# Designing a minibinder against an Actinosynnema anti-anti-sigma factor

The target was an anti-anti-sigma factor from Actinosynnema, possibly a single domain of it: MRHHGRTPVVHVAGEVDLVSAPVLRGALDLALEHRPPVLVLDLREVRLLAVAGLAALTGACLRAGELTRLRVVATHHAVLRPLRVTALDRLVEVRPCLGEALAPF

The starting design was a 79-residue minibinder: RRSRLARWLDFDGRRAIDIIEEAVEDFFNEGLDLDESRRAADRRLRAAVPDLSDDQLELLLELFSENFESYRRRRRRAR

The two are predicted to dock like this:
């Protein structure tokens, strides 16, 4: 596997809510299995991020600990507002594009 | 020195997420309408996170309302 191919990217689209959040949690668990230094969660195609999705993200942060940095790609209010209101944007690194999320810094 | 995660777990944000998640399901199952549910969520948030400013509380109640309506749509339109 190439070096940049070792940074897992979880792509999400649509609504992240009670019904779909377990799928997101499973994808995050799988991506964290190999303990990558960075995990990127691409939320640019998400139309709604409900608290069930925020809870899934929080669980991923707990499992990642200090070993894996979670970076979130988001540009629109459907994702940014829930992250800001809950201060989860202080826990994950929010980036405006995938290129910045994959940058070494 | 504490990790970013440990510091966030001490913040009211995690508590607010948990409260809203439980409240949406509870109040839907109790058959409350949106206005009743929002007032009940207000009480829970104030009791559990007393240091919230009025502005922060209003933002959390808007988040609750959006989540309550989304939950209602999902439970009514399971297709």
């Amino acid at each position: 596997m190439r070096h940049h191919g070792r940074t897992p990217v979880v792509h999400v689209a649509g609504e992240v809510d009670l019904v779909s959040a377990p799928v997101l949690r499973g994808a995050l668990d799988l991506a964290l299995e190999h303990r990558p230094p960075v995990l990127v969660l691409d939320l640019r195609e998400v139309r709604l991020l409900a608290v069930a999705g925020l809870a899934a993200l929080t669980g991923a942060c707990l499992r990642a600990g200090e070993l894996t940095r979670l970076r979130v790609v988001a540009t629109h209010h459907a994702v940014l507002r829930p992250l800001r209101v809950t201060a989860l944007d202080r826990l994950v690194e929010v980036r405006p594009c995938l290129g910045e999320a994959l940058a070494p810094f | 020195r504490r990790s970013r995660l440990a510091r966030w777990l001490d913040f009211d944000g995690r508590r607010a997420i948990d409260i809203i998640e439980e409240a949406v399901e509870d109040f839907f199952n109790e058959g409350l309408d949106l206005d009743e549910s929002r007032r009940a969520a207000d009480r829970r948030l104030r009791a559990a996170v007393p240091d919230l400013s009025d502005d922060q509380l209003e933002l959390l109640l808007e988040l609750f309302s959006e989540n309550f309506e989304s939950y209602r749509r999902r439970r009514r339109r399971a297709r």

All structures and binding effects below came from computation rather than measurement.

## The site

The target presented a largely nonpolar surface, including V51, L54, A55, T58, L62, V85, T86 and L91, bordered by the charged R81, R84 and R90. A loop carrying D17, L18 and V19 lay to one side. The binder's helix 1 lay against target L62 and L91, helix 2 covered V51 and A55, and helix 4 ran from V85 past V51 to the loop.

Each mutant was compared with its parent, the best design up to that point. Substitutions are always in the binder, and they came in pairs, so their separate effects could only be inferred.

## S3T and F11L

Binder S3 rested against target E66, and binder F11 grazed target R90. Replacing both loop residues was predicted to be harmless, but no real improvement, so the parent stayed.

T3 kept the contact and L11 settled against target R90, while binder L5 lost target C61. Both substitutions preserved the polar or nonpolar character of the position, which may explain the tolerance.

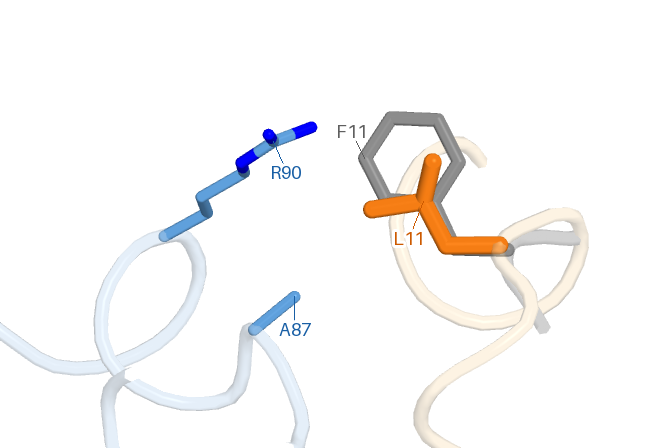
F11L near target A87 and R90, with the old side chain in gray, the new one in orange and target residues in blue. Throughout, dashed lines are the polar contacts of just the one model drawn; some don't hold up in repeat predictions, and the text doesn't count them.

## L59E and L60H

Both leucines, in helix 4, lay against target V85. The mutant outperformed the starting design in silico and became the parent.

Both new side chains still touched V85, and E59 added a salt bridge to target R84. Glutamate can pack with its methylene groups while offering a charge at its tip, which plausibly suited a valine beside an arginine. H60 may also have contributed.

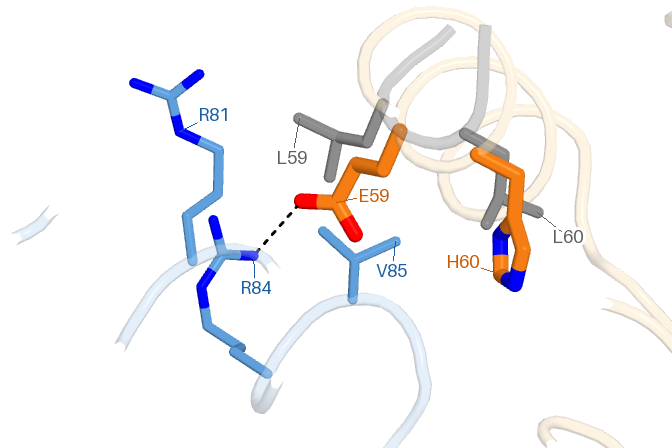
L59E and L60H beside target R81, R84 and V85.

## I17W and E66W

In helix 2, I17 nestled against target L54, A55 and T86; in helix 4, E66 formed a salt bridge with target R81. The two tryptophans were predicted to diminish binding severely.

The complex could not be modelled with confidence. An indole may have been too large for the isoleucine's space, and tryptophan could not supply the glutamate's charge, but either could have been responsible.

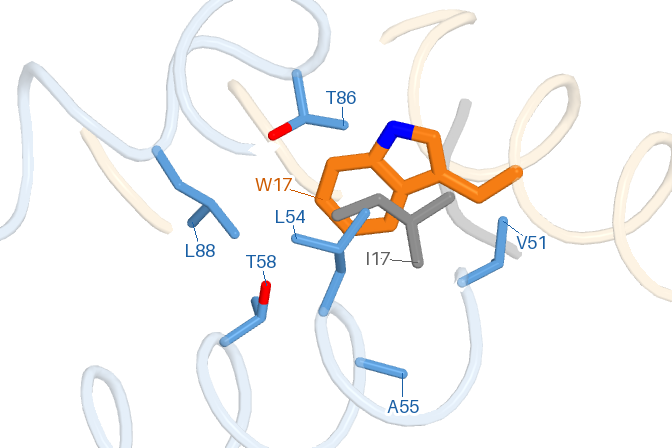
I17W among target V51, L54, A55, T58, T86 and L88.

## R7P and E66R

R7, in helix 1, had no lasting contact with the target, whereas binder E66 paired with target R81. This mutant underperformed in silico.

Neither new residue held a contact, although binder H60 gained a hydrogen bond to the backbone of target V85. Losing the salt bridge was one likely cost, and a proline disturbing helix 1 was another.

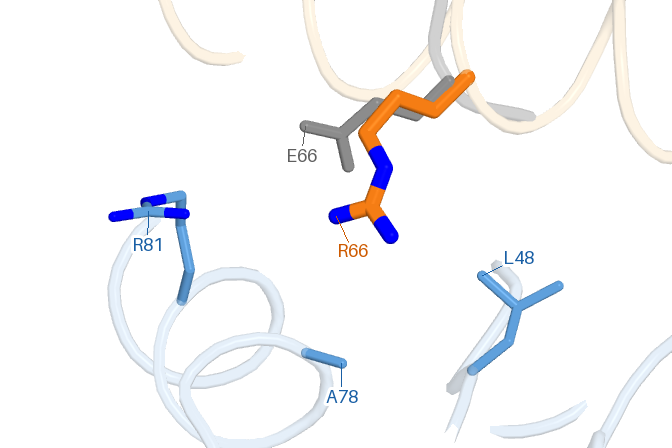
E66R with target L48, A78 and R81.

## I17E and E59R

Binder I17 sat on the patch of target L54, A55 and T86, and binder E59 engaged target R84 and V85. These substitutions were predicted to be very harmful.

No reliable binding mode emerged. Burying a carboxylate on a mostly nonpolar patch is costly because it must shed water, and the charge reversal at 59 also removed a partner for target R84.

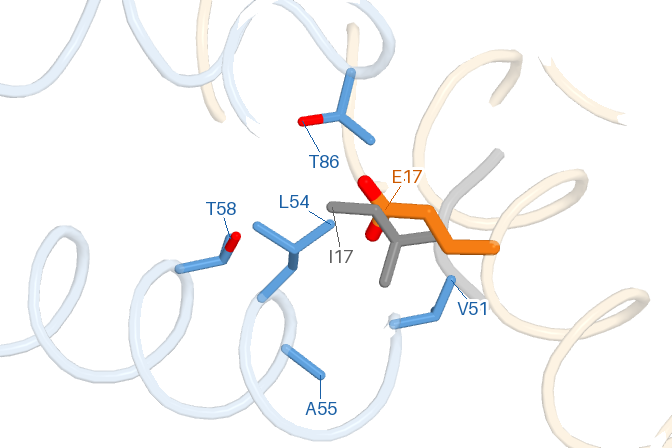
I17E facing target V51, L54, A55, T58 and T86.

## R2K and H60I

Binder R2, in the N-terminal loop, made a backbone hydrogen bond to target E66, and binder H60 leaned on target V85. Predicted binding fell sharply in the mutant.

K2 had no persistent contact, and I60 only brushed V85. The β-branched isoleucine may have fitted less well than histidine, though these small contact changes hardly explained so large a drop.

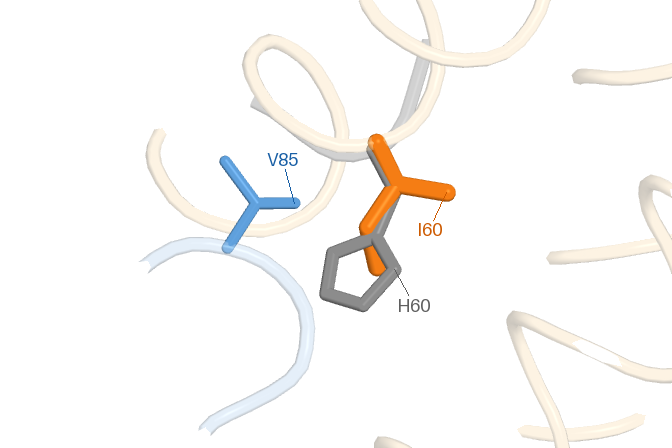
H60I next to target V85.

## R2L and W8R

R2 bonded through its backbone to target E66, while W8, in helix 1, lay across target T58 and L91. Together the substitutions were predicted to diminish binding.

L2 lost the bond, and R8 scarcely reached L91. A flexible, charged arginine was probably a poor replacement for a broad ring on this nonpolar surface.

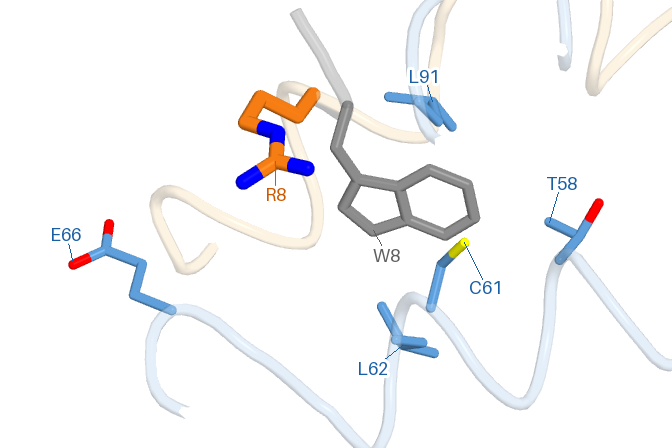
W8R near target T58, C61, L62, E66 and L91.

## Y71F and R74M

Toward the end of helix 4, Y71 touched target L18. Binder R74 lay against target D17 and V19 and formed salt bridges with target E15 and D17. The mutant underperformed its parent in silico.

F71 still met L18, and M74 contacted target D17, L18 and V19, but the salt bridges were gone. Nonpolar contact apparently did not make up for charge pairing at this acidic loop, although the missing tyrosine hydroxyl might also have mattered.

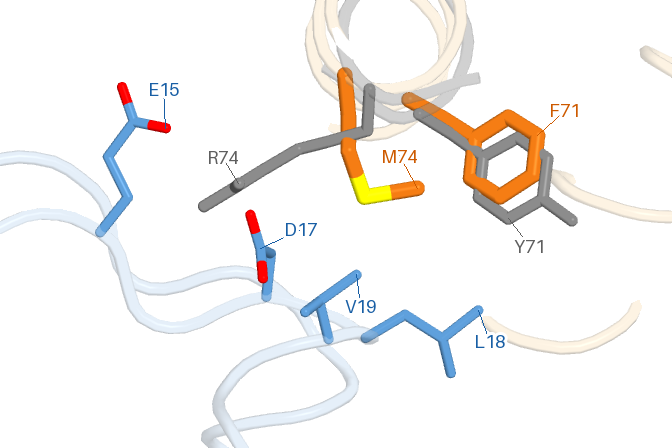
R74M and Y71F along target E15, D17, L18 and V19.

## H60Q and N67D

H60 contacted target V85. N67, in helix 4, sat against target A50 and V51 and hydrogen-bonded to the V51 backbone. The pair was predicted to be strongly harmful.

Those contacts survived, and Q60 even added a hydrogen bond to the V85 backbone, while binder I17 lost target L54. The contacts gave no clear explanation; one possibility was the cost of burying aspartate's charge.

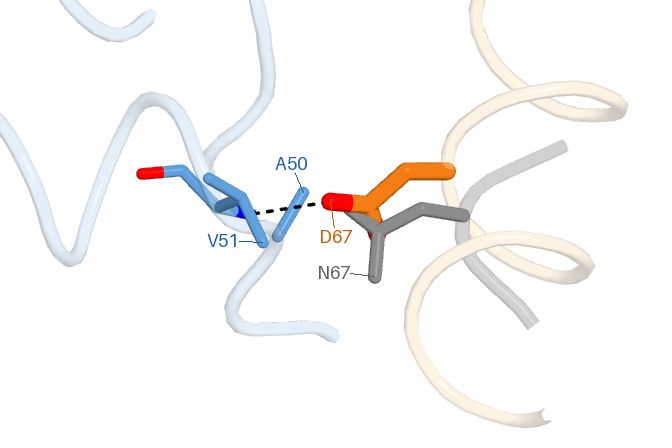
N67D against target A50 and V51.

## E59M and E66D

Binder E59 and E66 paired with target R84 and R81, respectively, and E59 also touched V85. Changing both was predicted to diminish binding.

M59 lay on target R84 and V85 without a charge. D66 touched target L48 instead of bridging to R81, and binder I17 lost target A55. Aspartate, one methylene shorter than glutamate, probably could not reach the arginine.

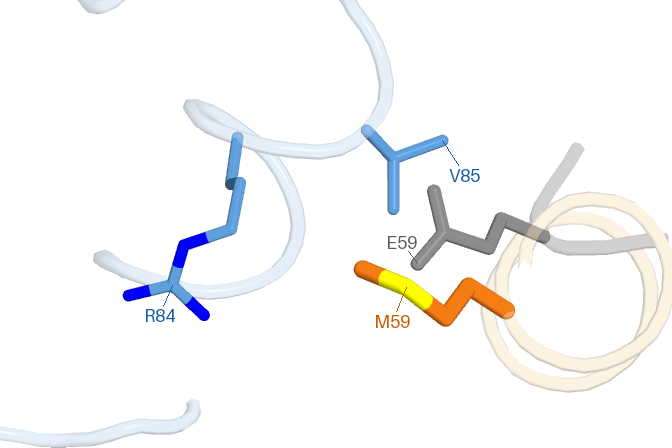
E59M beside target R84 and V85.

## R7E and E59R

R7 had no regular partner, and E59 contacted target R84 and V85. This double charge reversal was predicted to leave binding essentially unchanged, and the parent was retained.

E7 stayed clear of the target. R59 still touched V85 but approached the like-charged target R81, and binder E21 gained target L18. The salt bridge at 59 thus seemed dispensable here, making I17E the likelier cause of the earlier I17E/E59R result.

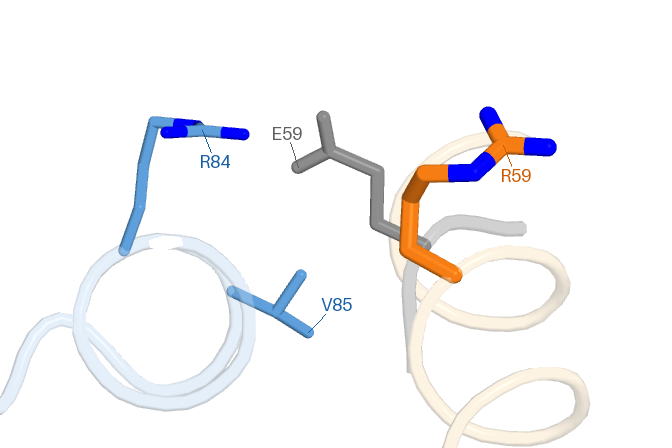
E59R with target R84 and V85.

## R7E and E66R

Here the non-contacting R7 was replaced along with binder E66, the partner of target R81. The combination was predicted to be harmful.

E7 again made no stable contact, R66 brought a positive charge close to R81, and binder I17 lost target A55. Since R7E had been tolerated alongside E59R, the reversal at 66 was the probable cause.

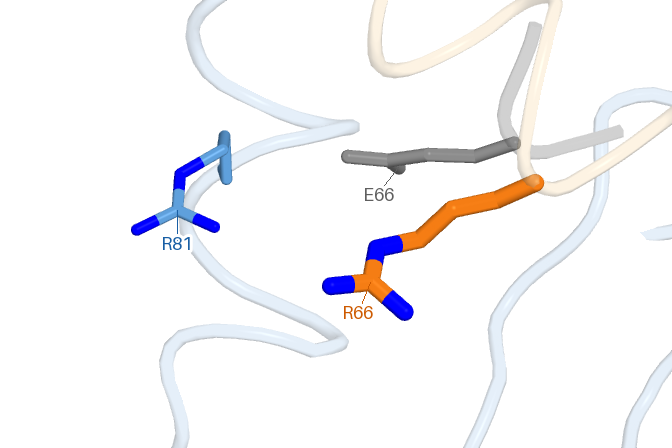
E66R near target R81.

## I20M and N67S

I20, in helix 2, touched target V51, while N67 contacted target A50 and V51 and bonded to the V51 backbone. These substitutions were predicted to boost binding greatly, and the mutant became the parent.

M20 and S67 kept the same contacts, but their surroundings shifted. Binder R4 gained packing on target L91, E25 reached target L18, and S70 hydrogen-bonded to target D17, while binder E21 and L63 left V51. A smaller residue at 67 and a more flexible one at 20 may together have let the helices seat better.

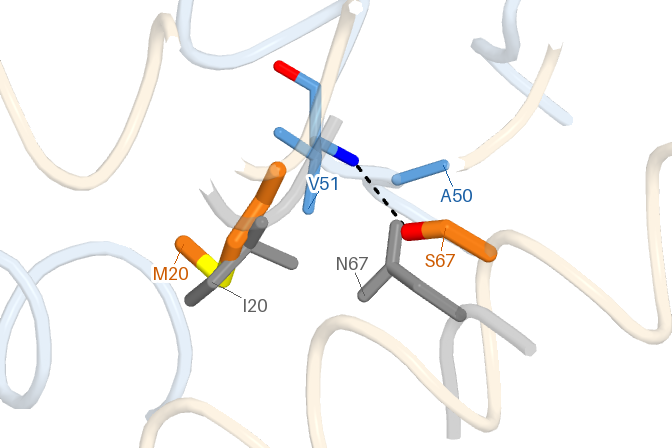
N67S and I20M around target A50 and V51.

## R2L and D10V

In this parent, neither R2 nor D10, in helix 1, kept contact with the target. The mutant underperformed in silico.

L2 and V10 made no lasting contacts either, so the interface offered no explanation. Exposing nonpolar groups, or placing valine in a helix, may have made the binder's fold less favorable.

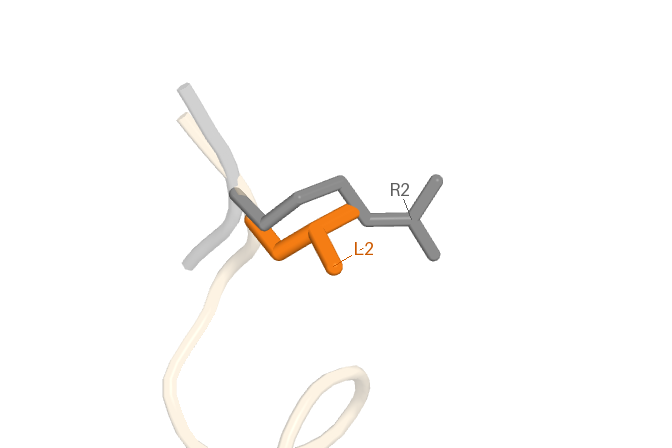
R2L, with no target residue close enough to draw.

## R4L and S67W

R4, in helix 1, lay against target L91 and bonded to its backbone; S67 fitted against target A50 and V51. A large loss of binding was predicted for this pair.

L4 touched target G65 instead. W67 contacted target A50, V51 and L54 and bonded to the L49 backbone. Binder M20 lost V51, W8 lost target L88, and E21 moved from target A52 to V51. The bulky ring probably displaced its neighbors, adding to any cost of removing R4.

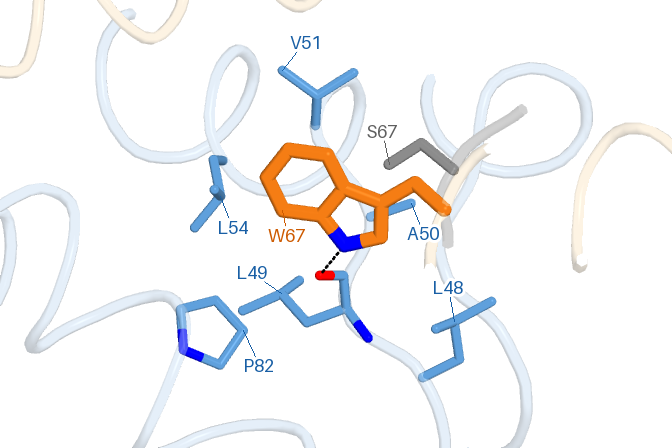
S67W among target L48, L49, A50, V51, L54 and P82.

## R4K and E59F

Binder R4 held target L91 by packing and a backbone hydrogen bond, and binder E59 engaged target R84 and V85. The substitutions were predicted to diminish binding.

K4 only skimmed target E66, R90 and L91, and F59 retained just V85. Binder W8 gained a hydrogen bond to the target T86 backbone, and V24 replaced E25 on target L18. Lysine may have been unable to reproduce arginine's hydrogen bonding, though F59 could share the responsibility.

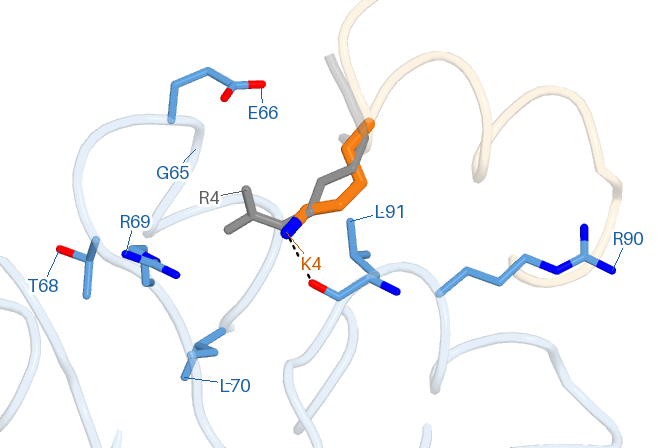
R4K near target G65, E66, R90 and L91.

## S3D and F64L

Binder S3 hydrogen-bonded to target E66, and F64, in helix 4, lightly touched target V51. This mutant was predicted to be harmful to binding.

D3 placed a negative charge beside target E66, while L64 remained marginal. Binder W8 gained target L62 and F11 gained T86 and L88, but binder R4, E21 and E25 lost packing on L91, A52 and L18, respectively. Charge repulsion was a plausible cause, though the smaller L64 could also have loosened the binder's own packing.

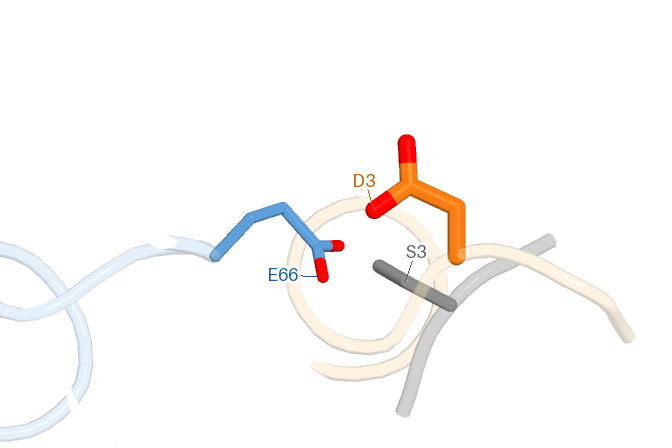
S3D beside target E66.

## What the target wants

The best design carried L59E, L60H, I20M and N67S. It far outperformed the starting design in silico, and its interface was predicted with confidence.

Final sequence: RRSRLARWLDFDGRRAIDIMEEAVEDFFNEGLDLDESRRAADRRLRAAVPDLSDDQLEEHLELFSESFESYRRRRRRAR

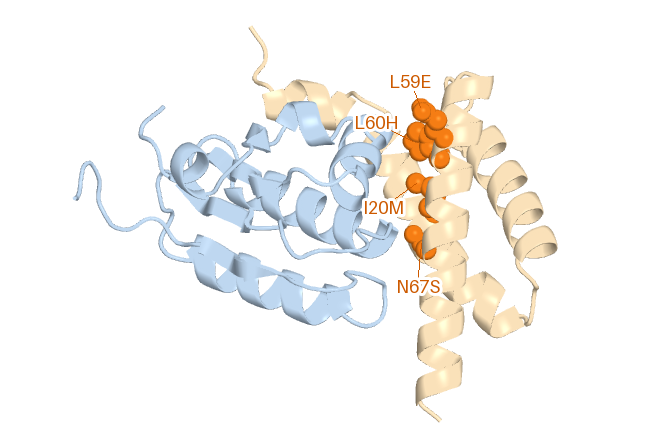
The final complex, with the target in pale blue, the binder in pale orange and side chains that differ from the start as orange spheres.

The predictions favored a close-fitting nonpolar center: binder W8 on target T58, L88 and L91, I17 on L54, A55 and T86, and M20 on V51. Beside target A50 and V51, they favored a small, neutral hydrogen-bonding residue, S67, in combination with M20.

Around the edge, they favored binder R4 at the target L91 backbone, R74 at the acidic D17 loop, and a neutral polar residue at 3 near target E66. Binder E59 and H60 suited target V85, although 59 also tolerated arginine. Every mutant replacing binder E66 was predicted to bind less well, but its bridge to target R81 was not among the final design's contacts.

The predictions argued against bulk or negative charge at binder positions 17 and 67, charge at 8, positive charge at 66, and nonpolar substitutions at positions away from the target.